The target is a YtzH-like protein from Bacillaceae.

Target sequence: MSLSVENQLSLLRDILSEHCESCCGSKSECEQISRLARSILSNKSTDQQELLALLPGIHSYSSAGEKAADINAHITSNREQLEDWVETINSFQG

Starting minibinder sequence: QSDAEILKSFVIEFMGSLNPGFGEKSLSKRELANLERAVEIGLNESDEKALNFLKSMAEKTGDELYKVIAAYFRAAHREFKKYKAQ

This is the structural model for those sequences.
């Protein structure tokens, strides 16, 4: 069974929310965020322009996280941006 | 096929949809046993307890794969509930 775009978005939000709430995470989670962002961007079934505008920034965040020397410092320094992304994603899911 | 087997398969399939080549054989015996335990916890108790179990395994063992499994678990269980409610 393939993962729907709705489920991909929920999964993305869940990982980002854990990062900003705990300020702790892993490079493996960042790899999953990167895969999710690419997958949602490649799926043309959604036409929510505000969502599509967020995903490149989220992908940049996660790509940098994959290569970060200190992943927890990377997460902490992006906390406000993470909160903004989570709030925006929540607004699309109603 | 039992509810536990179905939910376990949903978690593995969801992970495989974003991680090419990933399947049940990608998990060590220990990792698979802990996923099966998390599945039983999720079915008999709650998602939050299942996720906490997986996160504690990541901390105890240093195996960060459990954090990734935990992320997919909630989505898989959400779909499992829809499947059962048809």
């Amino acid at each position: 069974m393939s993962l729907s775009v709705e489920n991909q978005l929920s999964l993305l939000r869940d990982i980002l929310s854990e990062h900003c709430e705990s300020c702790c995470g892993s490079k493996s989670e960042c790899e999953q965020i990167s895969r999710l962002a690419r997958s949602i961007l490649s799926n043309k079934s959604t036409d929510q322009q505000e969502l599509l505008a967020l995903l490149p920034g989220i992908h940049s965040y996660s790509s940098a996280g994959e290569k970060a020397a200190d992943i927890n410092a990377h997460i902490t320094s992006n906390r406000e941006q993470l909160e903004d992304w989570v709030e925006t994603i929540n607004s699309f899911q109603g | 096929q039992s509810d536990a087997e179905i939910l376990k398969s949903f978690v593995i399939e969801f992970m495989g949809s974003l991680n090419p080549g990933f399947g049940e054989k990608s998990l060590s015996k220990r990792e698979l046993a802990n996923l099966e335990r998390a599945v039983e916890i999720g079915l008999n108790e709650s998602d939050e307890k299942a996720l906490n179990f997986l996160k504690s395994m990541a901390e105890k063992t240093g195996d960060e794969l459990y954090k990734v499994i935990a992320a997919y678990f909630r989505a898989a269980h959400r779909e499992f509930k829809k499947y059962k409610a048809q």

Every structure and binding outcome described here is computed, not measured in an experiment.

## Step 1: Positions 10 and 18

What does F10V+L18Y, in the binder's first helix, do to the starting design? Predicted affinity is far lower, so the start remains the parent, the design on which edits are made. Its Phe10 rests on target Met1, and its Leu18 lies against target Leu3 and Leu36. The variant has no reliable binding pose, and either the smaller valine or the bulkier tyrosine could be responsible.

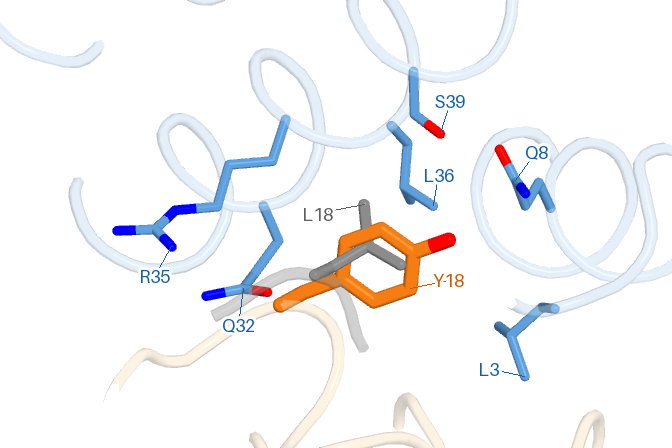
L18Y is shown near target Leu3, Arg35 and Leu36, with the old side chain gray, the new one orange and target residues blue. Each close-up shows one of several predicted models, with close polar atoms joined by dashes; the text follows the consensus of the predictions, so the two can differ.

## Step 2: Position 14

Can leucine replace an aromatic ring in helix 1, as in F14L? The edit is predicted to impair binding and is dropped. Leucine still reaches target Met1 and Leu3, while binder Glu79 loses its packing against target Asn7. Leucine may fill the space less well, though the local contacts do not show this.

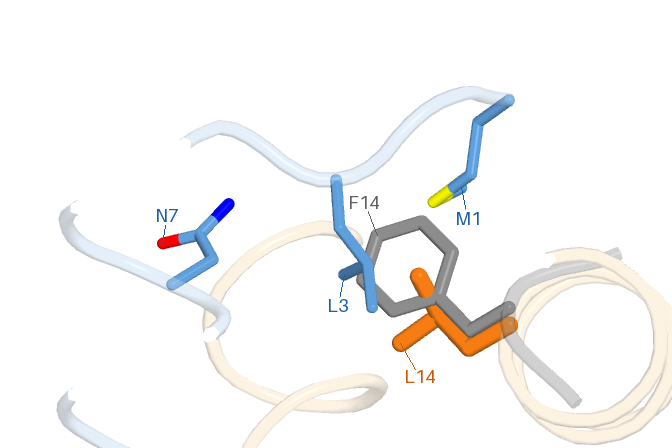
F14L appears beside target Met1, Leu3 and Asn7.

## Step 3: Position 68

How does V68M, a longer side chain in helix 4, fare? Predicted affinity is lower, and the parent stays. Valine touches target Ser28 and Gln32, whereas methionine keeps only Gln32, and binder Glu79 again stops packing against target Asn7. A compact side chain seems to fit here better.

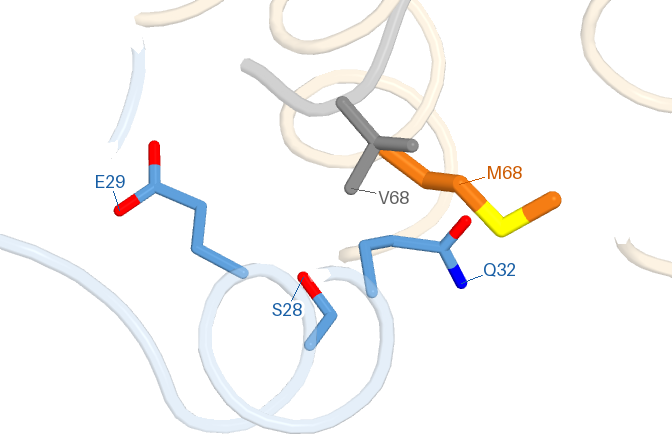
V68M is drawn with target Ser28, Glu29 and Gln32.

## Step 4: Position 78

What follows when R78G removes a side chain from helix 4? It is predicted to destabilize the complex and is not kept. Arginine only grazes target Asn7 and Ser10, and glycine makes no lasting contact. Neighbouring binder Glu79 loses its packing on target Asn7, perhaps because glycine loosens the helix.

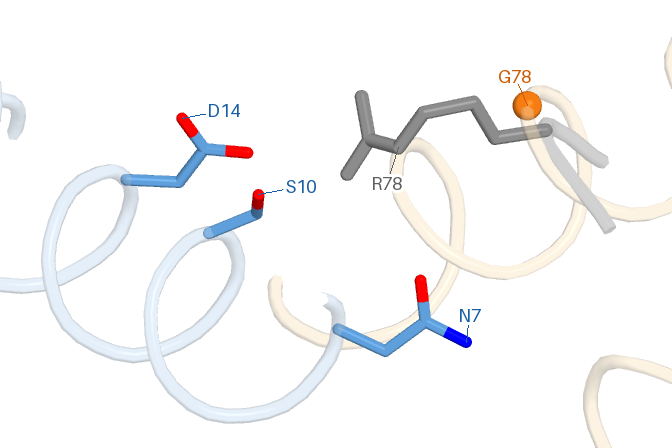
R78G is shown with target Asn7, Ser10 and Asp14.

## Step 5: Positions 19 and 64

What if N19F+E64V makes two polar positions hydrophobic? Predicted affinity is much lower, leaving the parent in place. Binder Asn19, in a loop, hydrogen-bonds to target Gln32 and Arg35, while Glu64 in the binder's helix 4 touches target Ser26. Neither new side chain can form hydrogen bonds, but without a dependable pose the cause stays uncertain.

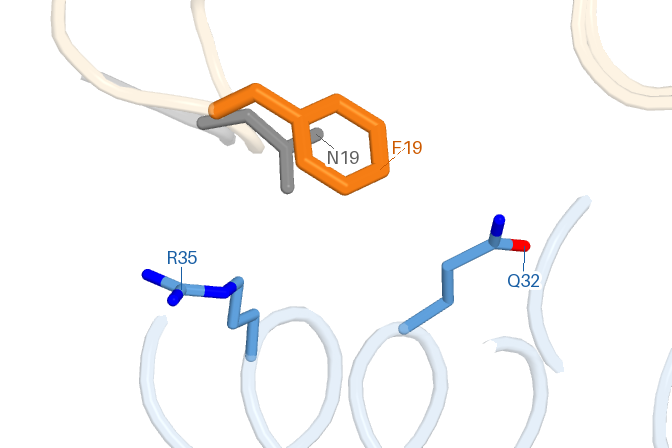
N19F appears next to target Gln32 and Arg35.

## Step 6: Position 18

How does helix 1 respond to L18H alone? The edit is predicted to impair binding severely and is discarded. The variant cannot be placed on the target with confidence. Since leucine lies against target Leu3 and Leu36, a rigid, polar ring is probably a poor match for this hydrophobic patch.

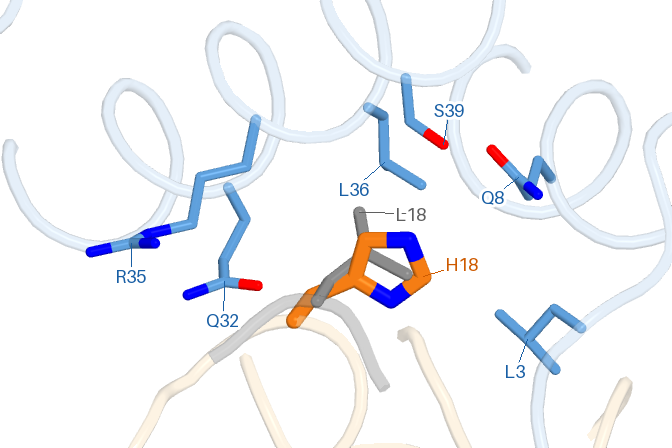
L18H is shown among target Leu3, Gln8, Arg35 and Leu36.

## Step 7: Positions 20 and 67

What comes of P20K+K67R, in the loop and helix 4 respectively? Predicted affinity is far higher, and this variant becomes the parent. Binder Lys67 simply rests against target Glu29, whereas arginine, with its broad charged tip, adds a salt bridge to it and reaches target Gly25. Elsewhere, binder Glu64 gains a hydrogen bond to the target's Ser28 backbone, and binder Arg78 a salt bridge to target Asp14.

Binder Pro20 only brushes target Arg35, and its replacement has no lasting contact. The contacts thus point toward arginine, but a change in the loop could also contribute.

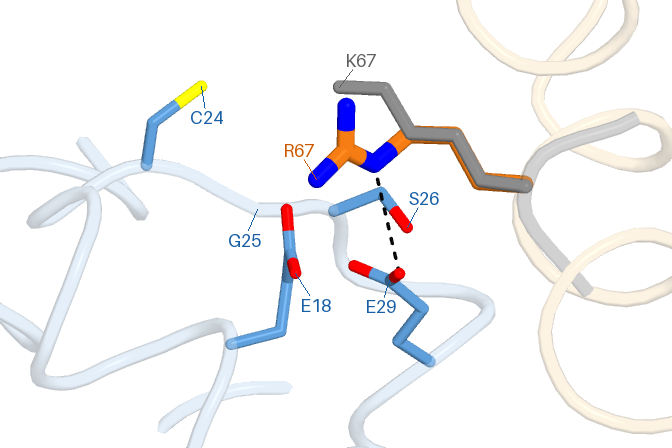
K67R is drawn with target Cys24, Gly25, Ser26 and Glu29.

## Step 8: Positions 18 and 79

What do the two aromatic rings of L18Y+E79F bring? They are predicted to destabilize the complex greatly, and neither is kept. No trustworthy pose emerges. Tyrosine may crowd target Leu3 and Leu36, and phenylalanine cannot reproduce the hydrogen bond from binder Glu79, in helix 4, to target Asn7. The two effects cannot be separated.

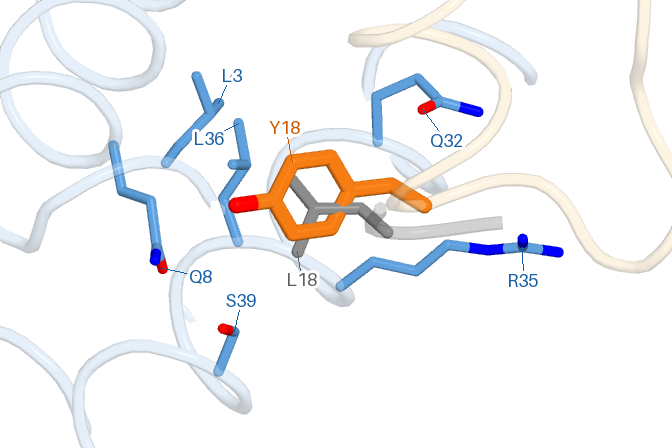
L18Y appears with target Leu3, Gln32, Arg35 and Leu36.

## Step 9: Position 18

How does the unbranched side chain of L18M compare with leucine? It is predicted to improve binding and joins the parent. Methionine retains target Leu3 and Leu36 and adds packing against target Gln8 and Arg35, although the backbone hydrogen bond to Arg35 goes. A flexible, nonpolar chain plausibly follows this surface more closely than a branched chain or a ring.

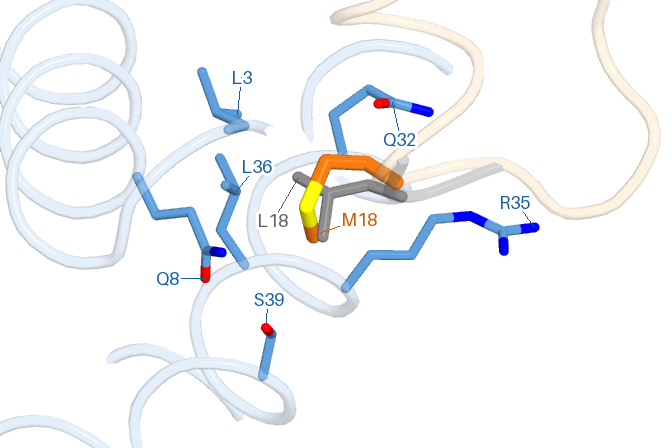
L18M is shown amid target Leu3, Gln8, Arg35 and Leu36.

## Step 10: Positions 75 and 79

What happens with A75H+E79L, one turn apart on helix 4? Predicted affinity is lower, so the parent stands. Histidine packs against target Asn7 and Leu11, where alanine only skims Leu11, but leucine gives up glutamate's hold on Asn7. Binder Glu13 also loses its hydrogen bond to the target's Met1 backbone, and binder Arg74 its contact with target Asp14. These losses may outweigh the added packing.

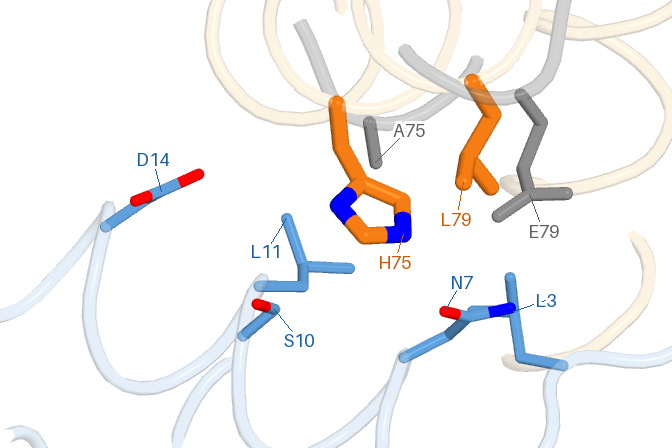
A75H+E79L is drawn with target Asn7, Leu11 and Asp14.

## Step 11: Positions 67 and 75

Where does R67M+A75S, also on helix 4, lead? The pair is predicted to impair binding sharply and is set aside. Serine touches target Leu11 and hydrogen-bonds to target Asp14. Methionine stays against target Glu29 but forfeits the salt bridge, along with the parent's hydrogen bond to the target's Cys24 backbone. Binder Arg74 and Glu79 lose packing too. The missing charge is a likely cause, though it is not tested alone.

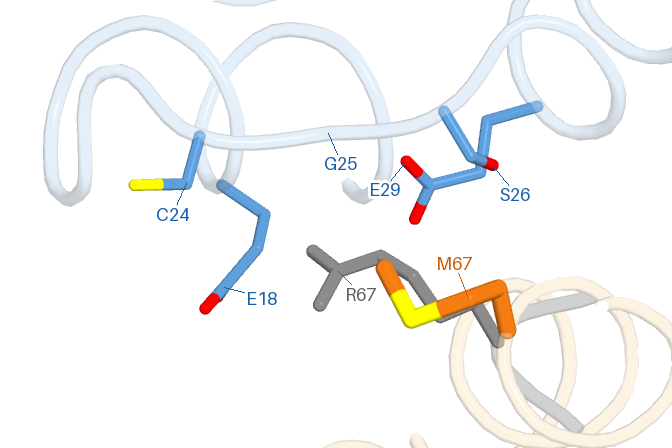
R67M appears beside target Cys24, Gly25, Ser26 and Glu29.

## Step 12: Position 74

Does trading charge for a ring in helix 4, through R74Y, matter? Predicted affinity is lower, and arginine stays. Both side chains lie against target Asp14, but arginine presumably suits that acidic neighbour better. Binder Val68 gains contact with target Glu29, while binder Glu64 loses its hydrogen bond to the target's Ser28 backbone.

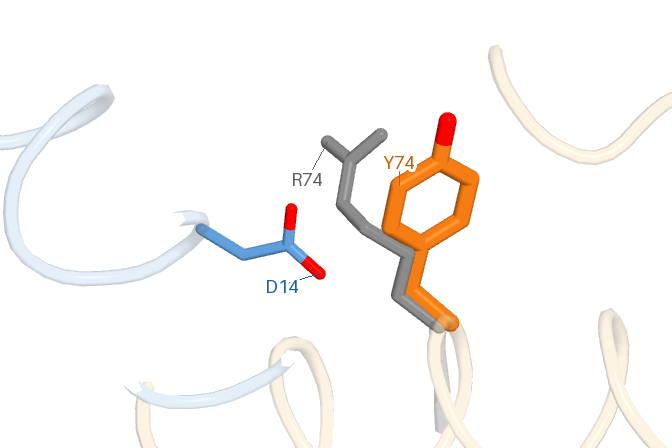
R74Y is shown with target Asp14.

## Step 13: Positions 14 and 75

What is the effect of F14M+A75L, spanning helices 1 and 4? It is predicted to stabilize the complex, and both edits pass into the parent. Methionine preserves contact with target Met1 and Leu3, while leucine reaches target Leu3, Asn7 and Leu11, apparently filling room that alanine leaves empty. Hydrogen bonds from binder Glu13 to target Met1 and binder Glu79 to target Asn7 disappear. Fuller packing may compensate, but neither edit can take the credit alone.

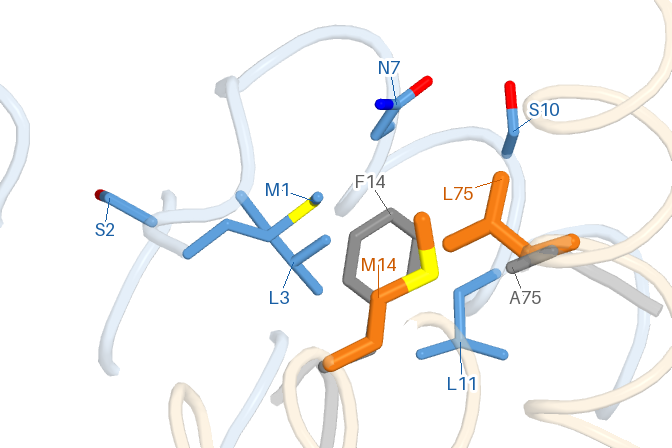
F14M+A75L is drawn with target Met1, Leu3, Asn7 and Leu11.

## Step 14: Positions 71 and 72

What if A71F+Y72N shifts an aromatic ring along helix 4? Predicted affinity is far lower, and the parent is retained. Binder Ala71 sits against target Ile15, and binder Tyr72 against target Leu11 and Gln32, hydrogen-bonding to the latter. The variant finds no convincing pose, which could reflect crowding by phenylalanine, the loss of tyrosine, or both.

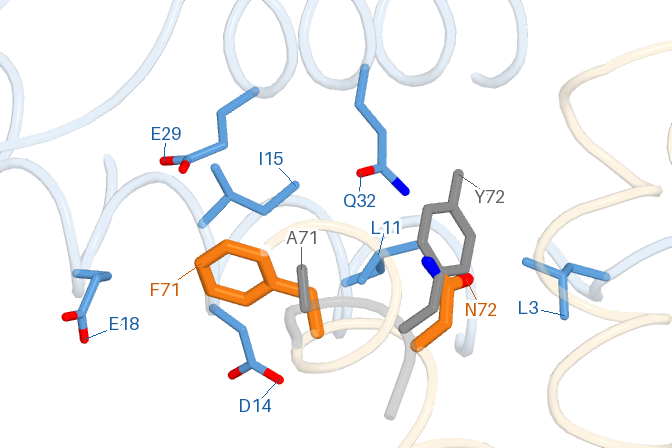
A71F+Y72N appears among target Leu11, Ile15 and Gln32.

## Step 15: Positions 19 and 68

How does N19F+V68Q, making the loop less polar and helix 4 more so, turn out? It is predicted to destabilize the complex strongly and is dropped. Phenylalanine touches target Gln32 and Arg35 without asparagine's hydrogen bonds. Glutamine bonds to the target's Ser28 backbone but lacks valine's packing. Binder Glu64 loses its packing and backbone bond at that same serine, and binder Met18 parts from target Gln8. Each position may prefer its earlier chemistry.

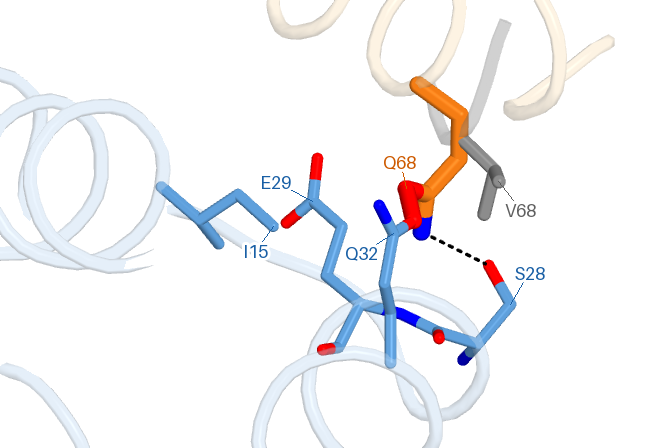
V68Q is shown near target Ser28, Glu29 and Gln32.

## Step 16: Position 17

What does a negative charge in helix 1, from S17E, change? Predicted affinity is essentially unchanged, and the parent keeps serine. Glutamate packs against target Ser2 and Leu3, which serine hardly reaches, and binder Glu13 regains its bond to the target's Met1 backbone. Binder Leu75 loses target Leu3, however, so gains and losses may cancel.

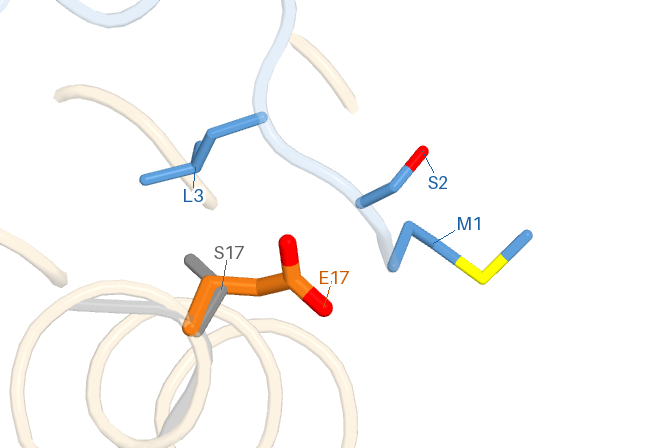
S17E is drawn beside target Met1, Ser2 and Leu3.

## Step 17: Positions 64 and 78

How does helix 4 take the polar swaps E64N+R78K? They are predicted to impair binding and are not carried forward. Asparagine keeps target Ser26 but loses glutamate's packing and hydrogen bonds at target Ser28. Lysine, though positive, does not maintain the salt bridge to target Asp14. Binder Arg67 also loses target Cys24, Gly25 and the Glu29 salt bridge, suggesting that these polar contacts support one another.

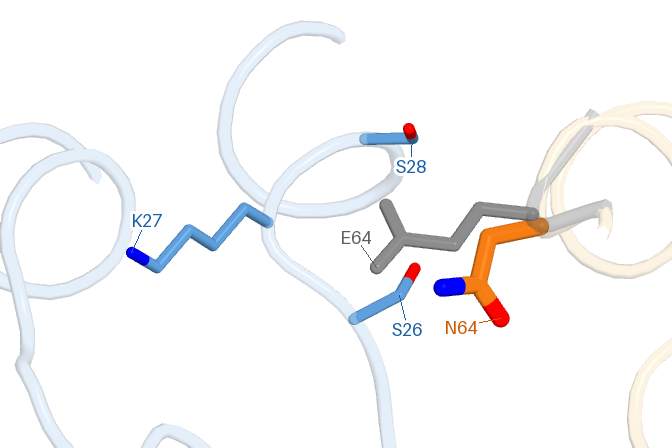
E64N appears with target Ser26, Lys27 and Ser28.

## Step 18: Positions 18 and 72

What results when M18T+Y72L shortens side chains in helices 1 and 4? Predicted affinity is much lower, so the parent holds. No binding pose is well defined. Threonine probably cannot span target Leu3, Gln8, Arg35 and Leu36, and leucine lacks the hydroxyl to bond with target Gln32, but each edit's share is unknown.

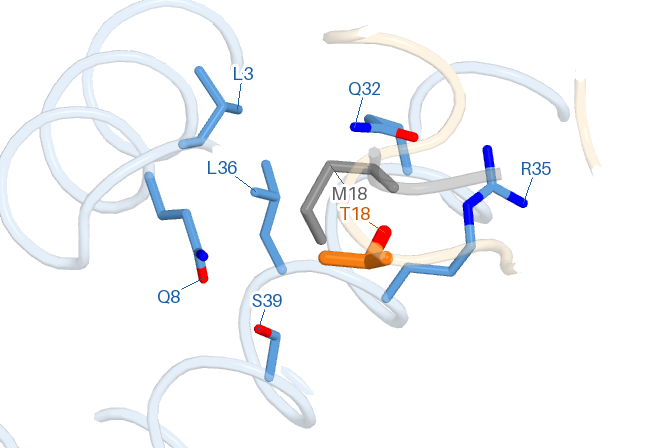
M18T is shown with target Leu3, Gln8, Arg35 and Leu36.

## What this target wants from a binder

The best design of the series carries F14M+L18M+P20K+K67R+A75L. Its predicted affinity is far higher than the start's, and its interface is modelled with confidence.

Final sequence: QSDAEILKSFVIEMMGSMNKGFGEKSLSKRELANLERAVEIGLNESDEKALNFLKSMAEKTGDELYRVIAAYFRLAHREFKKYKAQ

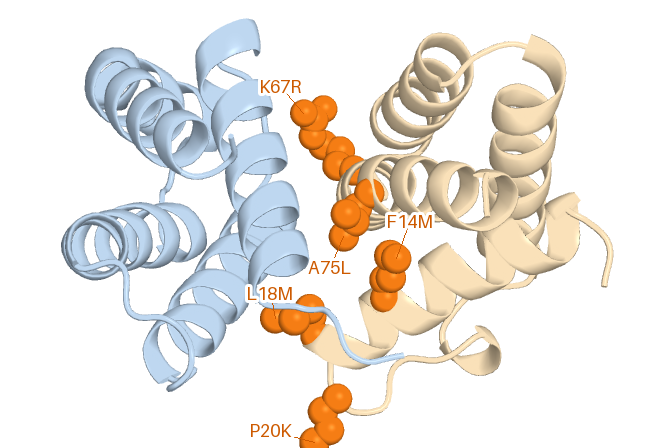
The whole final complex shows the target in pale blue and the binder in pale orange, with side chains that differ from the start as orange spheres.

The predictions favor nonpolar packing around target Met1, Leu3, Leu11, Ile15 and Leu36. Binder Phe10, Met14 and Met18 supply it from helix 1, and small Ala71, aromatic Tyr72 and Leu75 from helix 4. Single edits support flexible methionine at binder position 18 and compact valine at 68, against target Ser28 and Gln32. The case for binder Met14 and Leu75 rests on their joint result.

Around this packing, the predictions favor binder Arg67, Arg74 and Arg78, which form salt bridges with target Glu29, Glu18 and Asp14 respectively, while binder Lys55 also pairs with target Glu18. They likewise favor keeping the hydrogen bonds from binder Asn19 to target Gln32 and Arg35, from binder Glu64 to target Ser28, and from binder Tyr72 to target Gln32.

On the binder, the predictions argue against histidine at 18, leucine at 14, methionine at 68, tyrosine at 74 and glycine at 78. Paired edits also cast doubt on tyrosine or threonine at 18, on hydrophobic replacements at 19, 64, 67 and 79, and on removing the ring at 72.